The target is the endoribonuclease YbeY.

Target sequence: MPDTAMAPEIDVLIEAEGWAGVDLDGVAARAVRAALDHRGIEEAEIAILACDDARIASLNADFRGKPRPTNVLSWPTEDRAPDVEGGHPAPPDDPELGDIAIAWETCAAEARAGDIPLDHHLTHLLIHATLHLLGYDHERDGDAALMEGVEVEILADLGIENPYR

Starting minibinder: PPDAKLSPEGIERMREKLLSLAEEKGNRNFVRAAKFLRVLRGTVASTRLAIEKFIKDPEDKQELLDFLDEIA

Backbone model:
Amino acid sequence: MPDTAMAPEIDVLIEAEGWAGVDLDGVAARAVRAALDHRGIEEAEIAILACDDARIASLNADFRGKPRPTNVLSWPTEDRAPDVEGGHPAPPDDPELGDIAIAWETCAAEARAGDIPLDHHLTHLLIHATLHLLGYDHERDGDAALMEGVEVEILADLGIENPYR
Amino acid sequence: PPDAKLSPEGIERMREKLLSLAEEKGNRNFVRAAKFLRVLRGTVASTRLAIEKFIKDPEDKQELLDFLDEIA
Repeated sequence: MPDTAMAPEIDVLIEAEGWAGVDLDGVAARAVRAALDHRGIEEAEIAILACDDARIASLNADFRGKPRPTNVLSWPTEDRAPDVEGGHPAPPDDPELGDIAIAWETCAAEARAGDIPLDHHLTHLLIHATLHLLGYDHERDGDAALMEGVEVEILADLGIENPYR
Repeated sequence: PPDAKLSPEGIERMREKLLSLAEEKGNRNFVRAAKFLRVLRGTVASTRLAIEKFIKDPEDKQELLDFLDEIA
């Protein structure tokens, strides 16, 4: 029988001191659950590393050959992208969705530059990363339009303004 | 060394230790800790943080911290 432990398993490891003033466990739980609920997914396992720019640049170099910081990286456990452009990925077979890394300095700077509440920006980035784990991407135009639209819908459910306007 | 990266062999030994304990004790918290070693490439410090966060039983925690010190 499947293990249906009532809630997704969303694990956060905080590695950098910059995150000390942020309830990232809470932000991540709400963001990820909102994305999963929107997609009708009850079981999921996601591991999130909250790190600094130096750490995420090292990960970006190791995984993507790009030795520079970025705000968020995602590692899905499998390729869930649909064949049909602009189509939704099928629900996952396995609750182990994958891993996310999120970098303090880049995220904080982006929120300041955009004059966006930090928790709203982090919520958006974690929704974005979760959708990547589910098989959404933005390489093809139809896929990008779909992913952006889904992000906006989920954020609206949380009372957060459309970040793409 | 306290801030050194675990070698690839050290990462694998630590992962195998965690997964073995998960199976032996029927406790997913060992699996949760191990997930932070696979993609995120653990330093000694980050591995210690994962053990501290996820492993609740003091005896298990100390066993894992001692093992980390052995392989670091």

Every structure and every judgment of binding here comes from computed predictions, not from measurement.

## Round 1: Arg32Glu

Arg32Glu, in the binder's second helix, is expected to hurt binding badly. In the parent, here the starting design, the arginine lies against the target's Glu9 and Asp11 and forms salt bridges with them. The variant cannot be placed reliably on the target, probably because glutamate brings a negative charge up to these carboxylates. Arg32 stays.

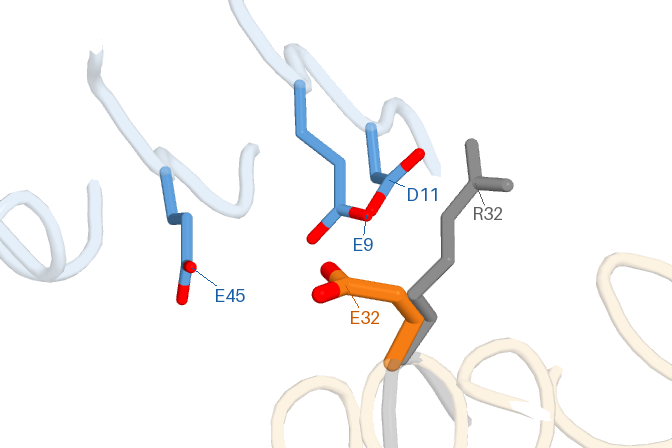
Arg32Glu laid onto the parent's pose, with the old side chain gray, the new one orange and the target's Glu9, Asp11 and Glu45 blue. Only one of the repeated predictions is pictured each time, with dashes for its possible hydrogen bonds; a bond that most other predictions lack is treated as absent in the text.

## Round 2: Phe36Val

With Phe36Val, a turn further along the helix, the design is expected to be a far weaker binder. Phenylalanine spreads across the target's strand residues Asp11, Val12, Leu13, Ala47 and Ile48, whereas valine reaches only Leu13. It appears too short to cover this surface, and the parent stands.

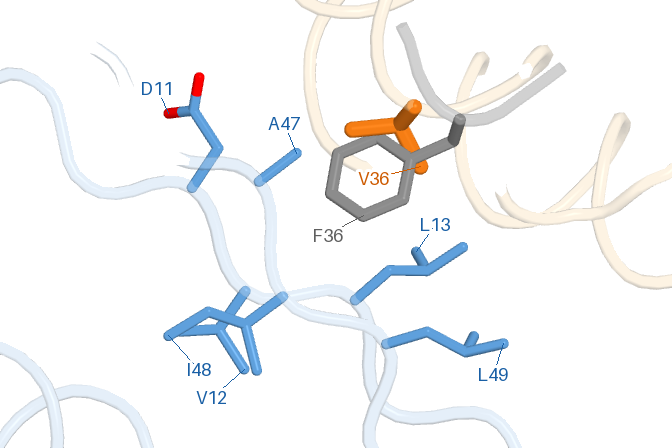
Phe36Val beside the target's Asp11 to Leu13 and Ala47 to Leu49.

## Round 3: Lys53Ile

In the binder's third helix, Lys53Ile is expected to hurt greatly and is dropped. Lysine touches the target's Leu13, donates a hydrogen bond to the backbone of Val12 and pairs with Asp25. Isoleucine preserves only the Leu13 contact, which suggests that much of lysine's value lies in its charged tip.

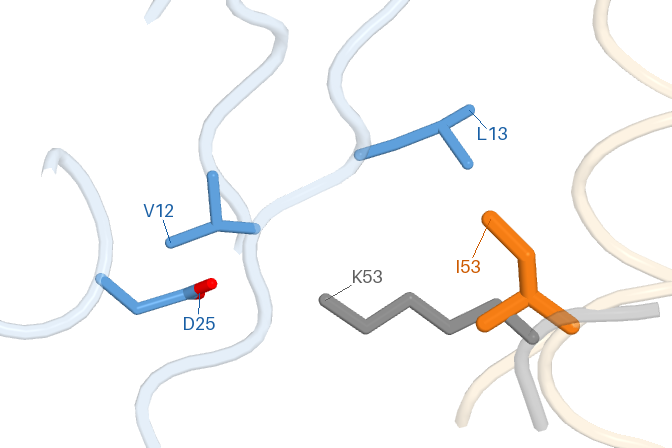
Lys53Ile with the target's Val12, Leu13 and Asp25.

## Round 4: Leu40Asp

Leu40Asp, at the end of the second helix, is expected to give a much weaker binder. Leucine rests against the target's Leu49 and makes a backbone hydrogen bond with Arg55. No dependable arrangement emerges with aspartate, plausibly because a carboxylate is costly to strip of water against a nonpolar surface. The parent keeps its leucine.

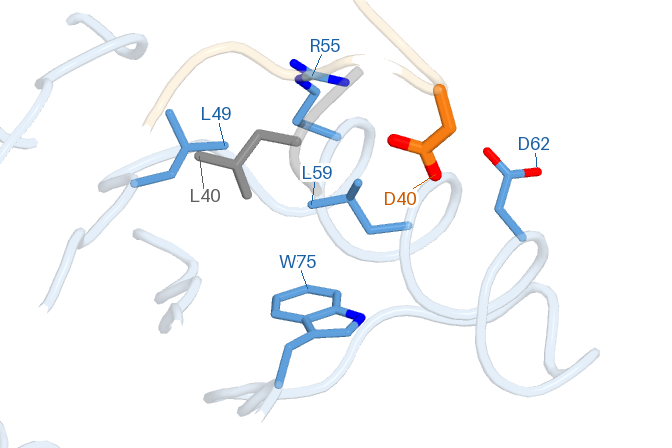
Leu40Asp laid onto the parent's pose, near the target's Leu49, Arg55, Leu59, Asp62 and Trp75.

## Round 5: Phe54Arg

The third-helix change Phe54Arg is expected to hurt severely and is discarded. The parent's ring lies against the target's Asp11, while the variant's position on the target is uncertain. Arginine might seem a natural partner for aspartate, but the shape and nonpolar bulk of the ring may matter more here than an opposite charge.

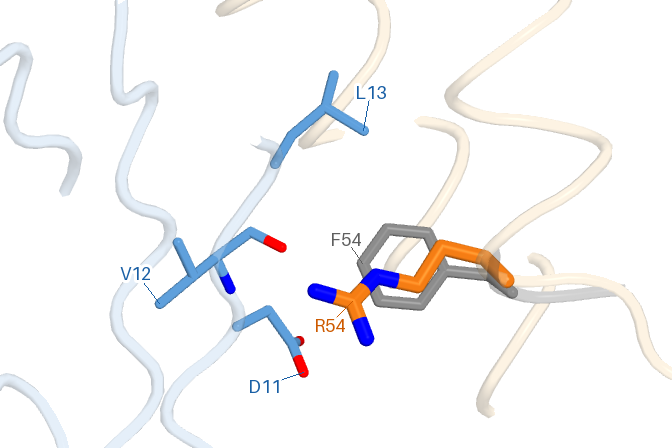
Phe54Arg superposed on the parent's pose, with the target's Asp11, Val12 and Leu13.

## Round 6: Phe36Ser

A design carrying Phe36Ser is expected to be a far weaker binder. The parent's ring covers the target's strands around Leu13 and Ala47, but with serine the complex cannot be modelled with confidence. A small polar side chain presumably leaves that patch uncovered, and the parent is retained.

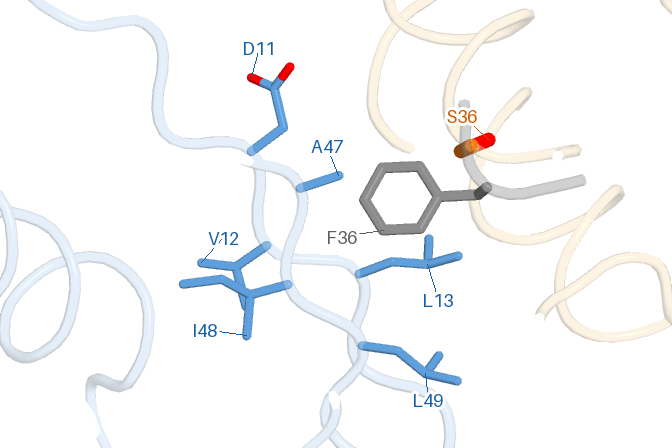
Phe36Ser with the target's Asp11 to Leu13 and Ala47 to Leu49.

## Round 7: Phe36Met

Phe36Met is expected to help, and the variant becomes the parent. Methionine meets the same target residues as phenylalanine: Asp11, Val12, Leu13, Ala47 and Ile48. Elsewhere, the binder's Arg28 and Arg38 settle against the target's Glu9 and Asp99, respectively, and its Thr43 gains a hydrogen bond to the target's Arg55, although its Lys35 loses a salt bridge to Glu9. A long, flexible side chain may cover the patch while letting the binder seat itself more closely.

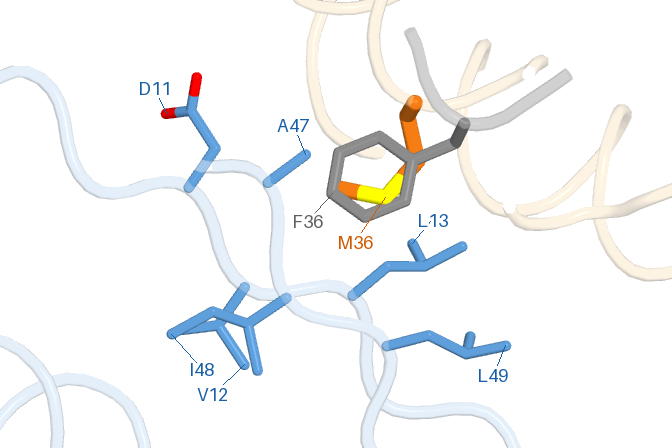
Phe36Met among the target's Asp11 to Leu13 and Ala47 to Leu49.

## Round 8: Lys35Arg

Adding Lys35Arg in the second helix is expected to make a stronger binder. The parent's lysine pairs with the target's Glu45 and touches Glu96. Arginine gives up Glu96, but forms salt bridges with Glu9, Asp11 and Glu45 and lies against Glu45 and Ala47. The charge is unchanged, so the likely advantage is the broad guanidinium group, which can engage several carboxylates at once. The change is carried forward with Met36.

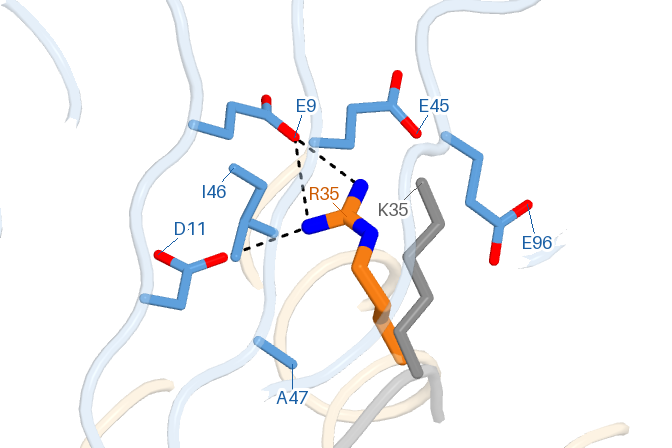
Lys35Arg with the target's Glu9, Asp11, Glu45, Ala47 and Glu96.

## Round 9: Met36Ile

Met36Ile is expected to hurt considerably, so methionine remains. Isoleucine still touches the target's Leu13, Ala47 and Ile48 but misses Asp11 and Val12, and the binder's Thr43 loses its hydrogen bond to the target's Arg55. Like valine, isoleucine branches close to the backbone and seems to lack the reach this position needs.

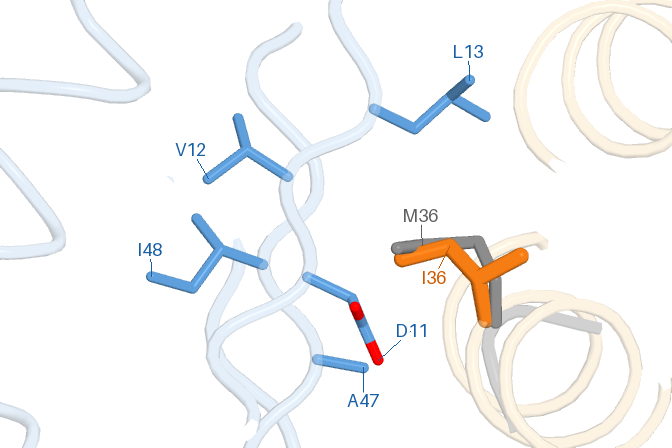
Met36Ile beside the target's Asp11, Val12, Leu13, Ala47 and Ile48.

## Round 10: Arg28Lys

With Arg28Lys, earlier in the second helix, a weaker binder is expected. Arginine lies against the target's Met6 and Glu9 and forms salt bridges with Glu9 and Glu45. Lysine only grazes the target's Thr4 and Glu9, and the binder's Arg32 also loses its close fit to Glu9. Positive charge alone is apparently not enough, and Arg28 is kept.

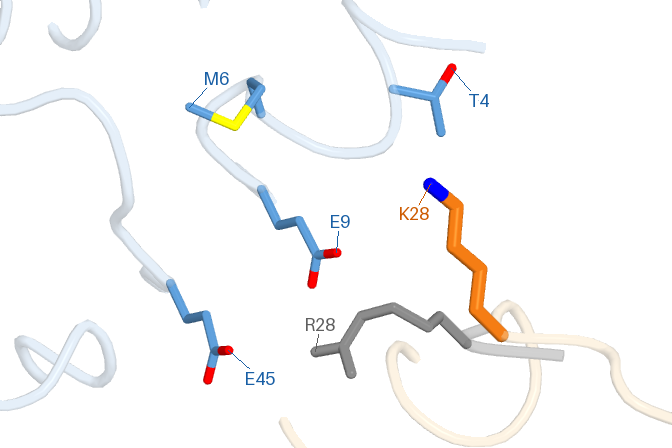
Arg28Lys near the target's Thr4, Met6, Glu9 and Glu45.

## Round 11: Phe54Val

Phe54Val is expected to give a much weaker binder and is set aside. Where the ring meets the target's Asp11, valine makes no lasting contact. The binder's Arg35 and Met36 both lose touch with the target's Ala47, and Met36 also leaves Val12. The ring may therefore brace its neighbours in addition to making its own contact.

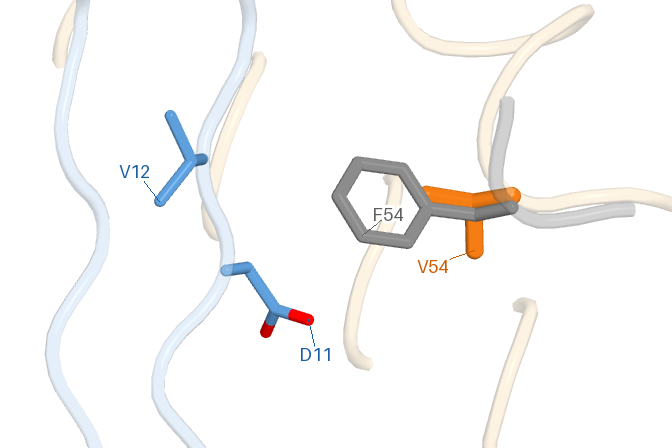
Phe54Val with the target's Asp11 and Val12.

## Round 12: Val39Asp

Late in the second helix, Val39Asp is expected to hurt badly. Valine nestles against the target's Leu49, Trp75 and Asp99, whereas aspartate merely brushes Phe63, perhaps disfavored by both the nonpolar surface and the charge of Asp99. The binder shifts, its Lys5 finding the target's Asp62 and its Arg41 finding Arg55 and Asp99, while its Leu40 loses Leu13, Leu49 and Arg55. The parent is unchanged.

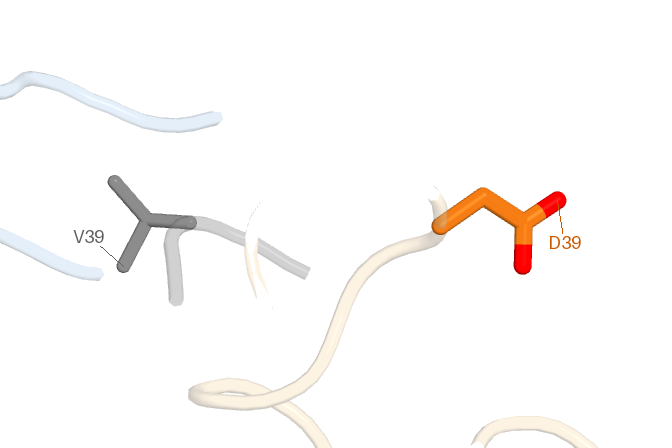
Val39Asp with the parent laid onto the new pose and no target residue close enough to draw.

## Round 13: Arg35Tyr

The Arg35Tyr variant is expected to be a far weaker binder, and arginine stays. The parent's salt bridges to the target's Glu9, Asp11 and Glu45 give way to a complex with no well-defined arrangement. Tyrosine is large and can form hydrogen bonds, but it lacks the positive charge that this acidic cluster seems to require.

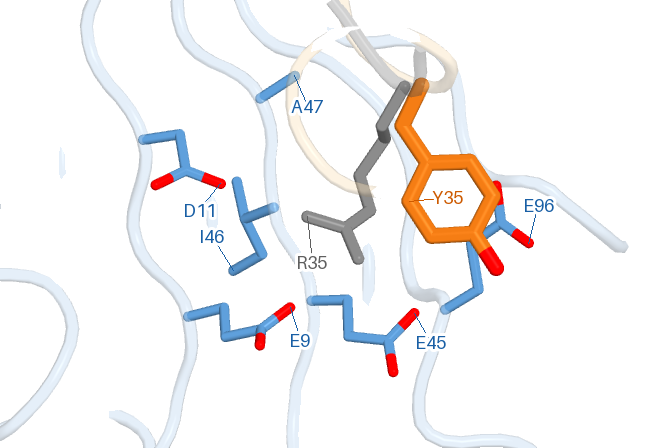
Arg35Tyr laid onto the parent's pose, near the target's Glu9, Asp11, Glu45, Ala47 and Glu96.

## Round 14: Leu40Tyr

Leu40Tyr is expected to hurt and is not adopted. Leucine fits against the target's Leu13 and Leu49 and has a backbone hydrogen bond with Arg55, while tyrosine only skims Arg55. The binder's Val39 also parts from the target's Leu49 and Trp75, and its Arg41 from Leu59. The larger ring may prop this end of the helix away from the surface.

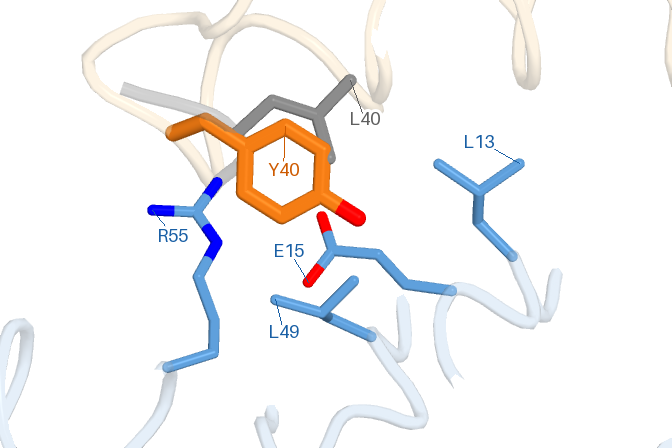
Leu40Tyr with the target's Leu13, Glu15, Leu49 and Arg55.

## Round 15: Arg32Pro

From Arg32Pro, a much weaker binder is expected. Proline still touches the target's Asp11, but arginine's salt bridge to it is gone, as is the contact with Glu9. Proline also lacks the backbone amide hydrogen that a helix uses, so distortion may add to the cost of the lost charge. The parent stands.

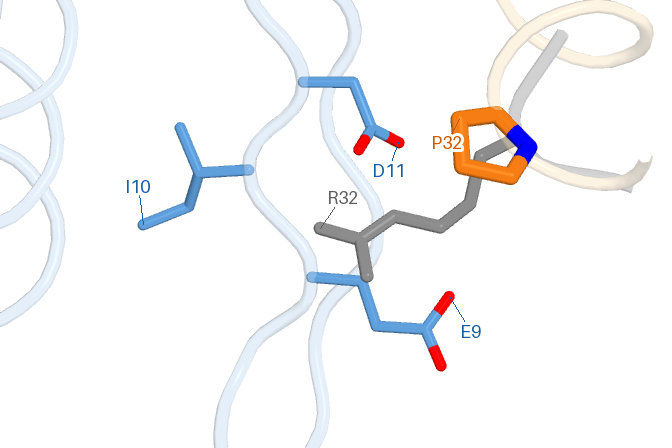
Arg32Pro beside the target's Glu9, Ile10 and Asp11.

## Round 16: Val39Lys

Val39Lys is expected to hurt greatly, and valine is retained. Its close fit to the target's Leu49, Trp75 and Asp99 is replaced by glancing contacts with Phe63, Pro76, Thr77 and Asp99. The binder's Arg38 and Arg41 gain contacts, but its Leu40 leaves the target's Leu13, and its Thr43 and Ser46 lose hydrogen bonds to Arg55 and Glu15, respectively. Since either charge fares poorly, the site probably suits a compact nonpolar side chain.

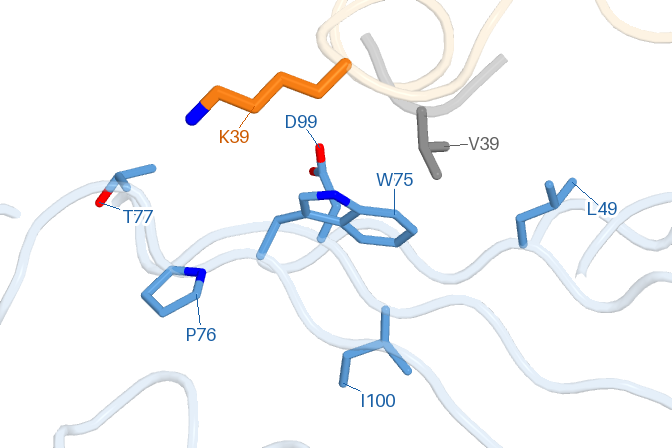
Val39Lys among the target's Leu49, Trp75, Pro76, Thr77, Asp99 and Ile100.

## Round 17: Thr43Asn

Thr43Asn, in the loop between the second and third helices, is expected to help and is kept. Threonine forms a hydrogen bond with the target's Arg55, whereas asparagine rests against that residue. This exchange does not by itself explain the predicted gain.

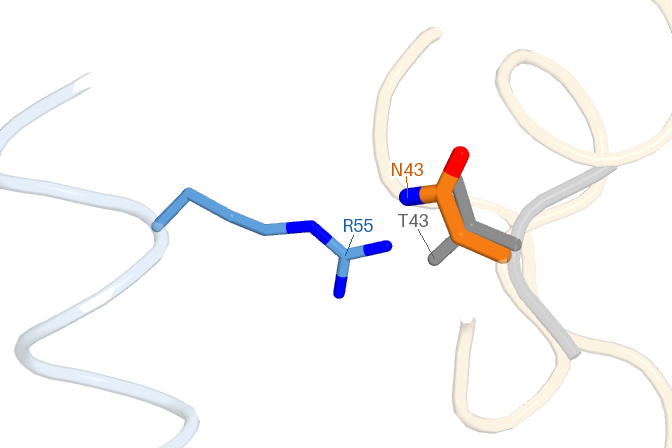
Thr43Asn next to the target's Arg55.

## The resulting design

The best design combines Phe36Met, Lys35Arg and Thr43Asn, and it is expected to be a far stronger binder than the starting one.

Final sequence: PPDAKLSPEGIERMREKLLSLAEEKGNRNFVRAARMLRVLRGNVASTRLAIEKFIKDPEDKQELLDFLDEIA

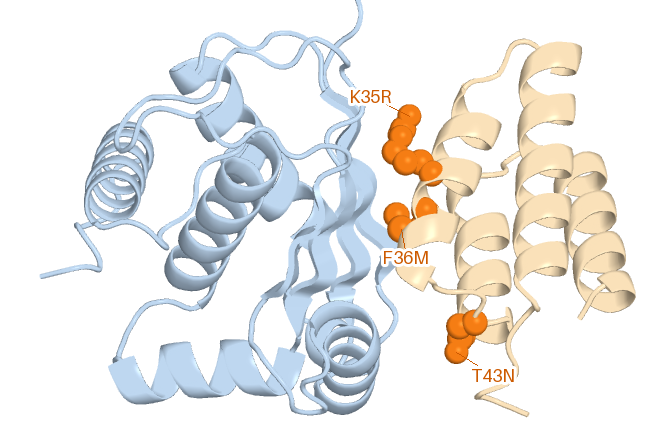
The final complex, with the target pale blue, the binder pale orange and the side chains that differ from the start as orange spheres.

Against YbeY, the predictions favor positive charges arranged around a closely fitted nonpolar patch. Arginines at binder positions 28, 32 and 35 serve the target's acidic cluster of Glu9, Asp11 and Glu45, and arginine is preferred to lysine at 28 and 35. Position 36 calls for a long nonpolar side chain across the target's strands, with methionine ahead of phenylalanine, while Val39 and Leu40 suit the surface around the target's Leu49. In the binder's third helix, Lys53 supplies a charged tip for the target's Asp25 and Val12 backbone, and Phe54 supplies a ring that appears to support its neighbours. Asparagine is favored over threonine at loop position 43.

The same predictions argue against short or beta-branched side chains at 36, charge at 39, an acid or a bulky ring at 40, and loss of the ring at 54. They also disfavor removing or reversing the positive charges at 32, 35 and 53.